# A helical minibinder at the loops of a major tail protein

An aspartate, set between an alanine and a glycine, was the most distinctive residue of this site on the major tail protein. Its charged side chain stood among mostly small residues, on a surface built largely from loops. The binder was a helical miniprotein of 78 residues.

Target sequence: MAKTATPMGAEPIGTTSASGSFSGKTRYFPIKSAEGTSIFYGDFVKLVTAGGVVTVAKDTGTATLTPVGIFLGCTYTDPNTKQTTFAQSYNTSIAADDINAIVLDDPNVEFRMQADGAVAKGKIGSNIAVVQTAGSTDIGRSKNALDASTAATTNTLPIRILGFVESGESTAGDAFTDLIVKFNAGMHSYDKPLGI

Starting binder: SYYLIMTLKKIIRILEKDRDLPKHADWVKEQLNRFMKDNPDDDYIQRKAKAMIEDINQGADVDYIIMMLEYVLMYAEQ

Every structure and binding outcome described here was computed, and none was measured. Each step edited the best design so far, called the parent. The starting binder had no reliably predicted position on the target.

## Helices 3 and 4

Step 1 made the edit I66P in helix 4, and predicted binding was reduced. Neither version docked convincingly, so contacts offered no explanation, although proline generally disrupts a helix. The parent was kept.

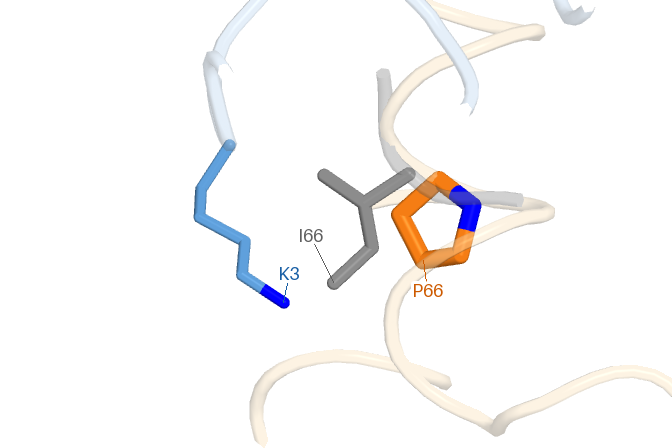
I66P near target Lys3, with the old side chain gray, the new one orange and target residues blue. These views use one predicted model apiece and draw its polar contacts as dashes; the text counts only contacts that most of the models share.

In step 2, R47I in helix 3 was computed to be unfavorable. A branched hydrocarbon replaced a long, positive side chain, but the placement stayed too uncertain to interpret. The edit was dropped.

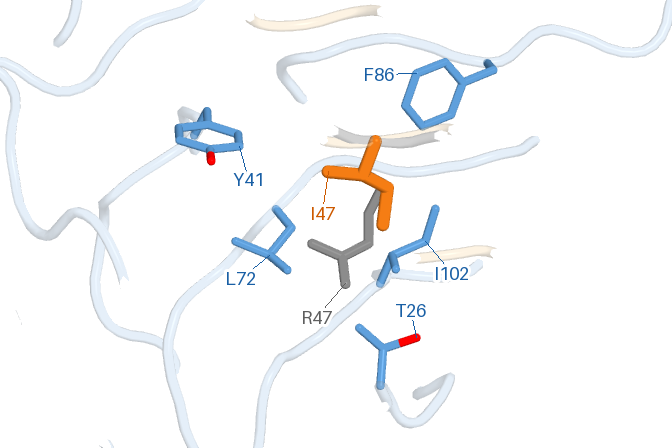
R47I with target Thr26, Tyr41, Leu72, Phe86 and Ile102, the old binder laid onto the new pose.

Y71D, in helix 4, was step 3, and it reduced predicted binding. Trading an aromatic ring for a short acid left the binder still without a dependable pose or contacts to explain the result. The parent stayed.

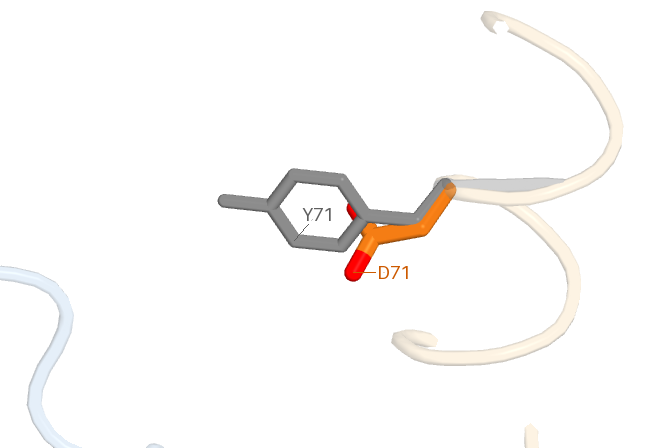
Y71D, with no target residue close enough to draw.

Step 4 tried Y71F at the same position, and predicted binding was greatly improved. A defined interface emerged, with binder Phe71 resting against target Ala5, Pro7, Gln114, Asp116, Ala145 and Phe176. Only a hydroxyl had been removed, which suggested that this spot suited a nonpolar ring and accommodated polar groups poorly. This design became the parent.

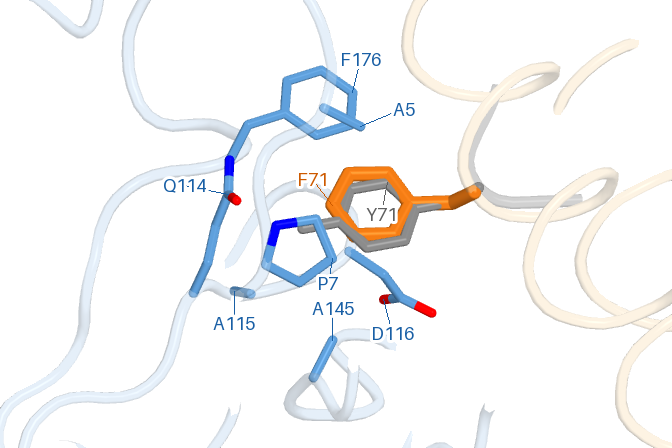
Y71F among target Ala5, Pro7, Gln114, Ala115, Asp116, Ala145 and Phe176.

## The target's N-terminus and Asp116 loop

Step 5 combined M67Y and M74I in helix 4, and the pair was computed to be favorable. Binder Met67 had lain against target Thr4, Ala5 and Phe176. Tyr67 spread across Lys3, Thr4, Ala5, Gln114, Asp116 and Thr177, and hydrogen-bonded to Gln114 and the Ala115 backbone. Binder Ile74 kept the methionine's contacts with Ala5 and Pro7 and added Thr133.

Elsewhere, binder Tyr64 left Ala175 and Phe176 for Gly117 and a hydrogen bond to the Ala118 backbone. Binder Lys48 settled against Asp116, and Tyr44 lost touch with Asp147. Tyrosine's ability to both pack and hydrogen-bond plausibly helped, but neither edit was tested alone. Both were carried forward.

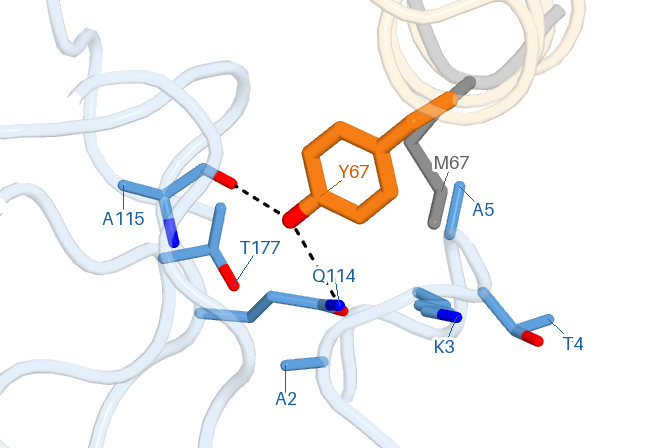
M67Y beside target Lys3, Thr4, Ala5, Gln114, Ala115 and Thr177.

With M36I in helix 2, step 6 left predicted binding essentially unchanged. Neither hydrophobic side chain made lasting contact with the target, and the parent was retained.

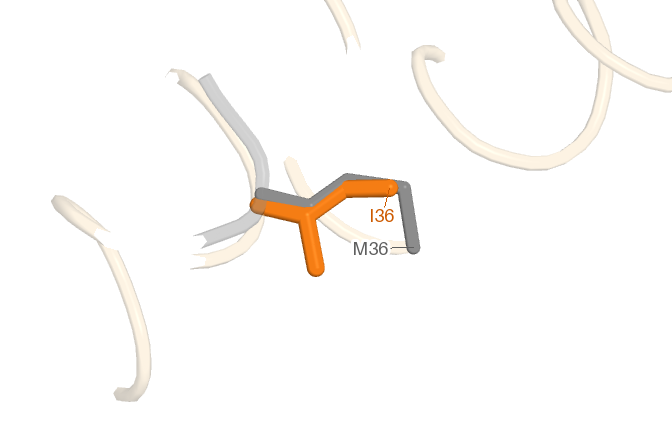
M36I, with no target residue near enough to show.

Step 7 paired Y44M in helix 3 with E70Q in helix 4, and predicted binding was sharply reduced. Binder Tyr44 had hydrogen-bonded to target Asp116 and leaned on Asp116 and Val131, while Glu70 had touched Ala5 and hydrogen-bonded to its backbone. The variant no longer docked reliably. Methionine could not supply tyrosine's hydroxyl, a possible cause that this pair alone could not establish. Both edits were discarded.

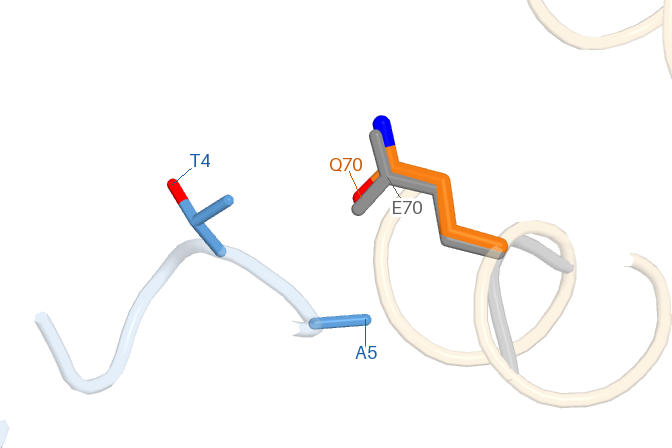
E70Q near target Thr4 and Ala5, the variant laid onto the parent's pose.

Y44F and F71M, made together in step 8, were computed to be strongly unfavorable. Again the pose became uncertain. The binder had given up both the Tyr44 hydroxyl that engaged target Asp116 and the Phe71 ring that lay among Ala5, Pro7 and Ala145. Either loss could have mattered, and the parent stood.

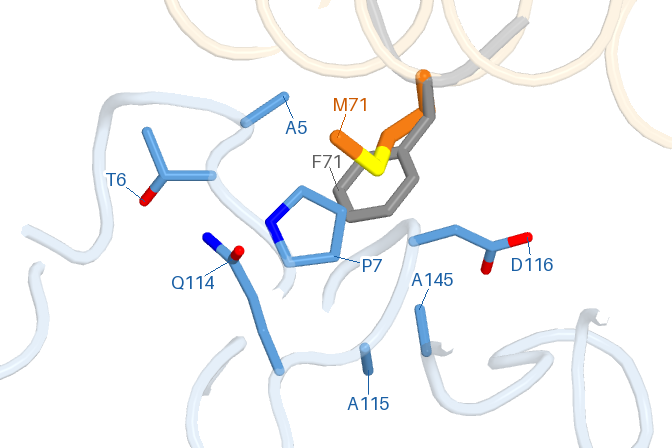
F71M near target Ala5, Pro7, Gln114, Asp116 and Ala145, the variant laid onto the parent's pose.

## Around target Asp147 and Ala5

Step 9 introduced R47V and E70D, and predicted binding was much reduced. Binder Arg47 had formed a salt bridge with target Asp147 and a hydrogen bond to Ser149, whereas valine only grazed Ser149. Asp70 still touched Ala5 but lacked the backbone hydrogen bond, perhaps because it was too short. The binder shifted, losing Lys48's packing and backbone bond at Asp116 and Tyr67's bond to Gln114. Neither edit was kept.

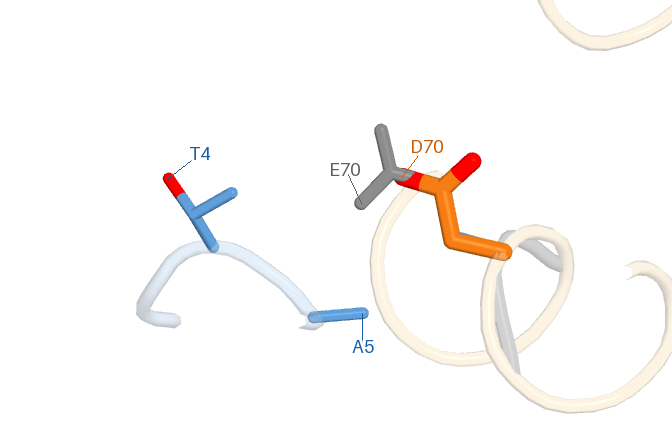
E70D beside target Thr4 and Ala5.

In step 10, R47I came with Y75K in helix 4, and the combination was computed to be unfavorable. Binder Ile47 merely brushed target Ser149, and Lys48 took up a salt bridge with Asp147 while losing its bond to the Asp116 backbone. Tyr75 had scarcely reached Val131 and Thr133; Lys75 lay against Val131 and hydrogen-bonded to the Gln132 backbone. Binder Ile74 lost Thr133. The new contacts apparently did not offset the losses, and the parent remained.

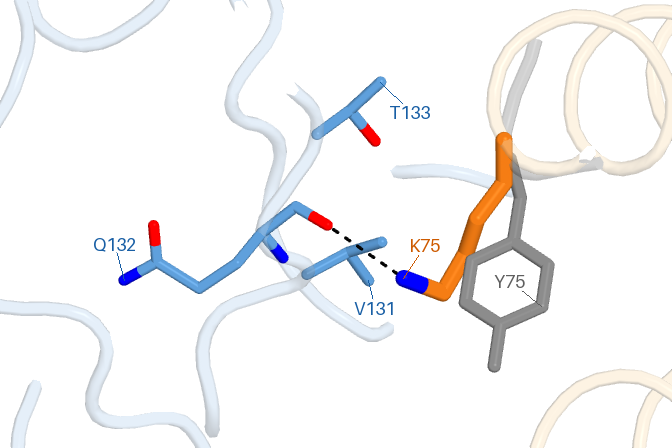
Y75K alongside target Val131, Gln132 and Thr133.

Step 11 tested E70Q alone, and predicted binding was about the same. Glutamine preserved both the packing on target Ala5 and the hydrogen bond to its backbone, so reach and hydrogen bonding seemed more important here than charge. This pointed to Y44M as the likelier source of the loss in step 7. The parent kept Glu70.

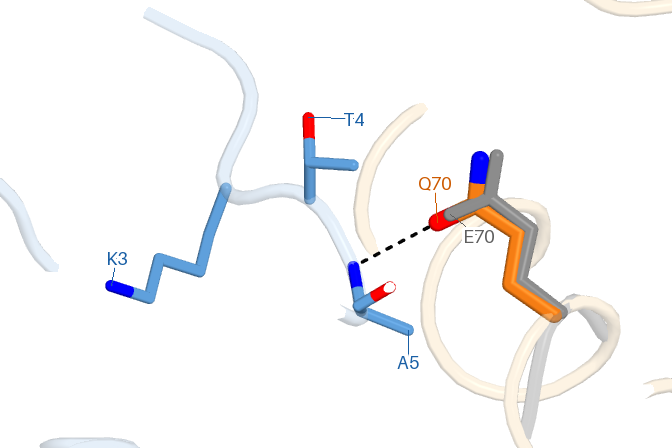
E70Q next to target Lys3, Thr4 and Ala5.

R47S and Y67Q followed in step 12, and predicted binding was greatly reduced. Binder Ser47 did not reach target Asp147 and hardly met Ser149. Gln67 touched Lys3, Thr4 and Phe176 and hydrogen-bonded to the Ala5 backbone, but lacked tyrosine's bonds to Gln114 and Ala115. Binder Lys48 turned toward Asp147, and Tyr64 returned to Ala175 and Phe176, losing its bond to Ala118. The hold on the Asp116 loop appeared to loosen, though the two edits could not be separated. Both were dropped.

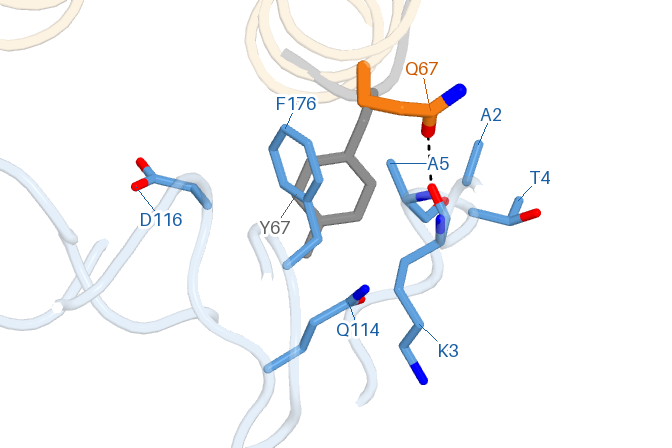
Y67Q among target Lys3, Thr4, Ala5, Gln114, Asp116 and Phe176.

Step 13 isolated F71M, which was computed to be highly unfavorable. Methionine retained target Ala5, Pro7, Gln114 and Asp116 but lost Ala115 and Ala145. Binder Tyr67 lost its bond to Gln114, and Lys48 exchanged its packing and backbone bond at Asp116 for links to Asp147 and Ser149. Nonpolar character was evidently insufficient; the flat, rigid ring probably filled this space better. Phe71 stayed, and its replacement could account for much of the loss in step 8.

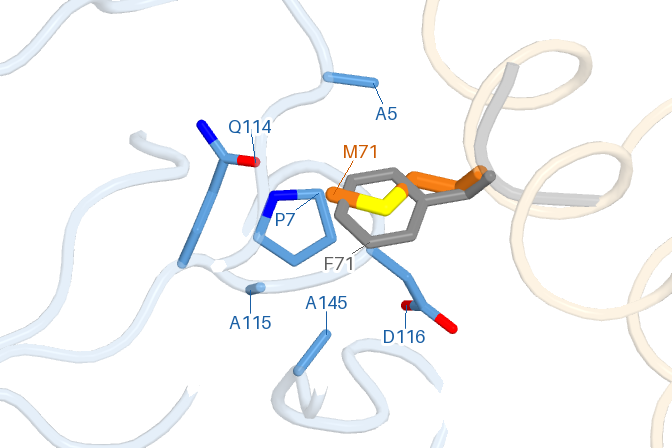
F71M among target Ala5, Pro7, Gln114, Ala115, Asp116 and Ala145.

For R47E with E70I, in step 14, predicted binding was severely reduced. No trustworthy pose remained. In the parent's arrangement, binder Glu47 would have faced the like charge of target Asp147, and the Ile70 side chain could not have hydrogen-bonded to Ala5. Both were plausible causes, and the parent was retained.

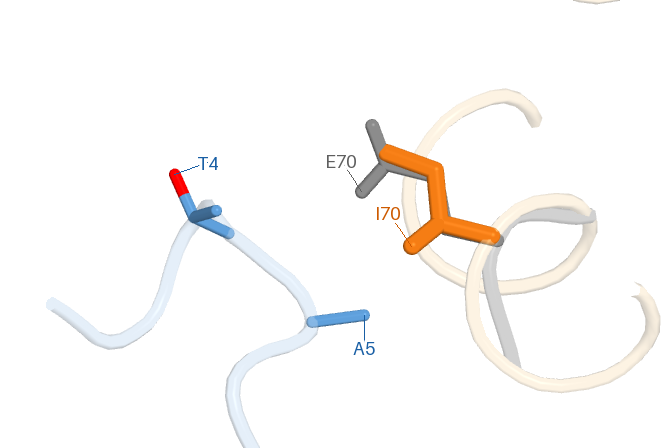
E70I near target Thr4 and Ala5, the variant laid onto the parent's pose.

## The Ser149 and Thr133 edges

Step 15 made E54K in helix 3, leaving predicted binding effectively unchanged. Neither residue engaged the target consistently, which probably explained why the charge reversal was tolerated. It was not adopted.

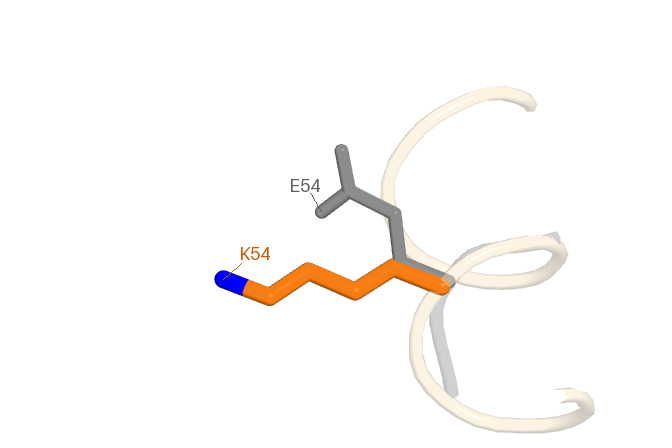
E54K, with no target residue within drawing range.

The adjacent edits R47Y and K48Q of step 16 were computed to be very unfavorable. Binder Arg47 and Lys48 had formed salt bridges with target Asp147 and Asp116, respectively. Without these positive charges, the binder was modelled in a different pose, with Tyr47 against Met8 and Ile139, and Gln48 hydrogen-bonded to Gln88 and Arg141. The charge pairs had probably helped fix its position. The parent was kept.

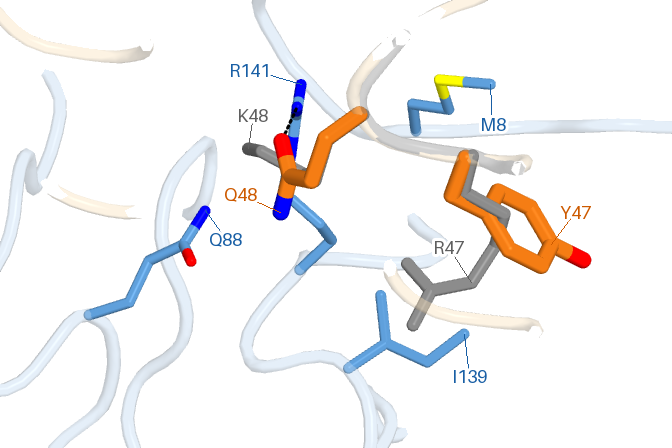
R47Y and K48Q with target Met8, Gln88, Ile139 and Arg141, the old binder laid onto the new pose.

Step 17 joined K17E in helix 1 to A51L in helix 3, and predicted binding was improved. Binder position 17 had no persistent target contact before or after, while Leu51 just reached Ser149, which alanine had not. Binder Lys48 gave up its packing and backbone bond at Asp116 but kept that salt bridge, adding one with Asp147 and a hydrogen bond to Ser149. Tyr67 traded packing on Gln114 for Gly117. Similar Lys48 movements had accompanied losses, so the contacts did not clearly explain the gain. Both edits entered the parent.

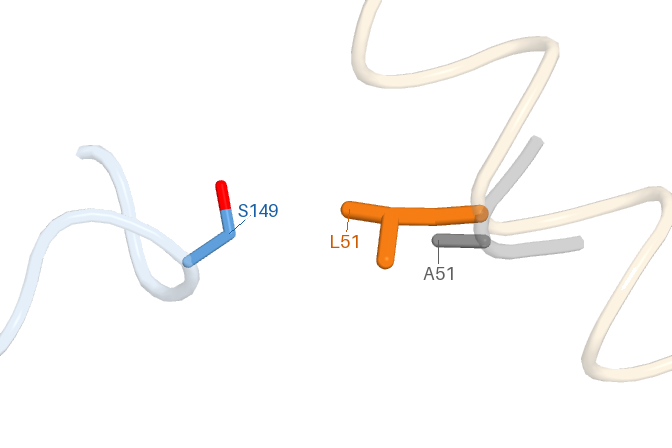
A51L beside target Ser149.

Step 18 combined K48N and I74W, and predicted binding was greatly reduced. The variant had no dependable placement. Short, neutral asparagine could not reproduce binder Lys48's salt bridges with target Asp116 and Asp147. Tryptophan may also have been too bulky where Ile74 had fitted against Ala5, Pro7, Thr133 and Lys143. Neither edit was retained.

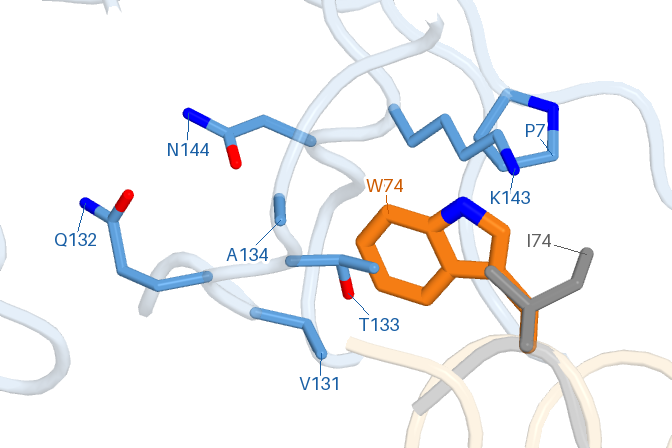
I74W near target Pro7, Val131, Thr133, Ala134 and Lys143, the variant laid onto the parent's pose.

## The interface as a whole

The best design came from step 17 and carried K17E, A51L, M67Y, Y71F and M74I. Its predicted binding was greatly improved over the start, and its interface was modelled with confidence.

Final binder: SYYLIMTLKKIIRILEEDRDLPKHADWVKEQLNRFMKDNPDDDYIQRKAKLMIEDINQGADVDYIIYMLEFVLIYAEQ

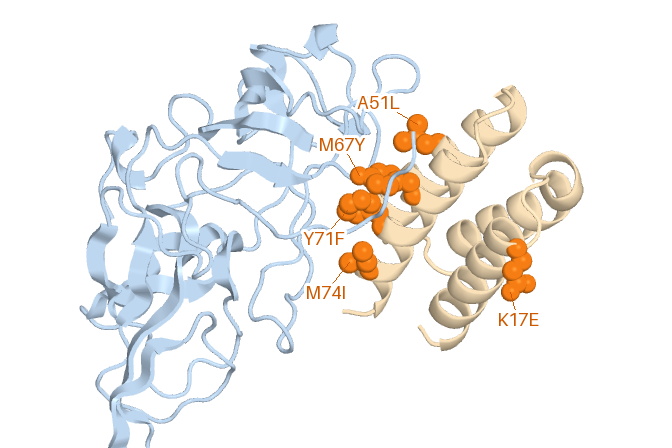
The final complex, with the target pale blue, the binder pale orange and side chains that differ from the start as orange spheres.

The predictions favored a nonpolar aromatic ring at binder position 71, against target Ala5, Pro7 and Ala145. Phenylalanine there was the only edit shown to help on its own. Beside it, the favored design had tyrosine at 67, hydrogen-bonding to Gln114 and Ala115, and a medium-sized hydrophobic residue at 74. Glutamate or glutamine served at 70 to reach the Ala5 backbone. Binder Tyr64 and Gln78 added bonds to the Ala118 and Ala134 backbones, but were never varied.

On helix 3, the predictions favored tyrosine at 44 and long, positive side chains at 47 and 48, facing target Asp116, Asp147 and Ser149. This evidence came mostly from paired edits and was less certain. The predictions argued against polar or flexible side chains at 71 and proline within helix 4. More tentatively, they disfavored losing the hydroxyl at 44 or 67, removing the positive charge at 47 or 48, placing a short or nonpolar residue at 70, and adding a large ring at 74.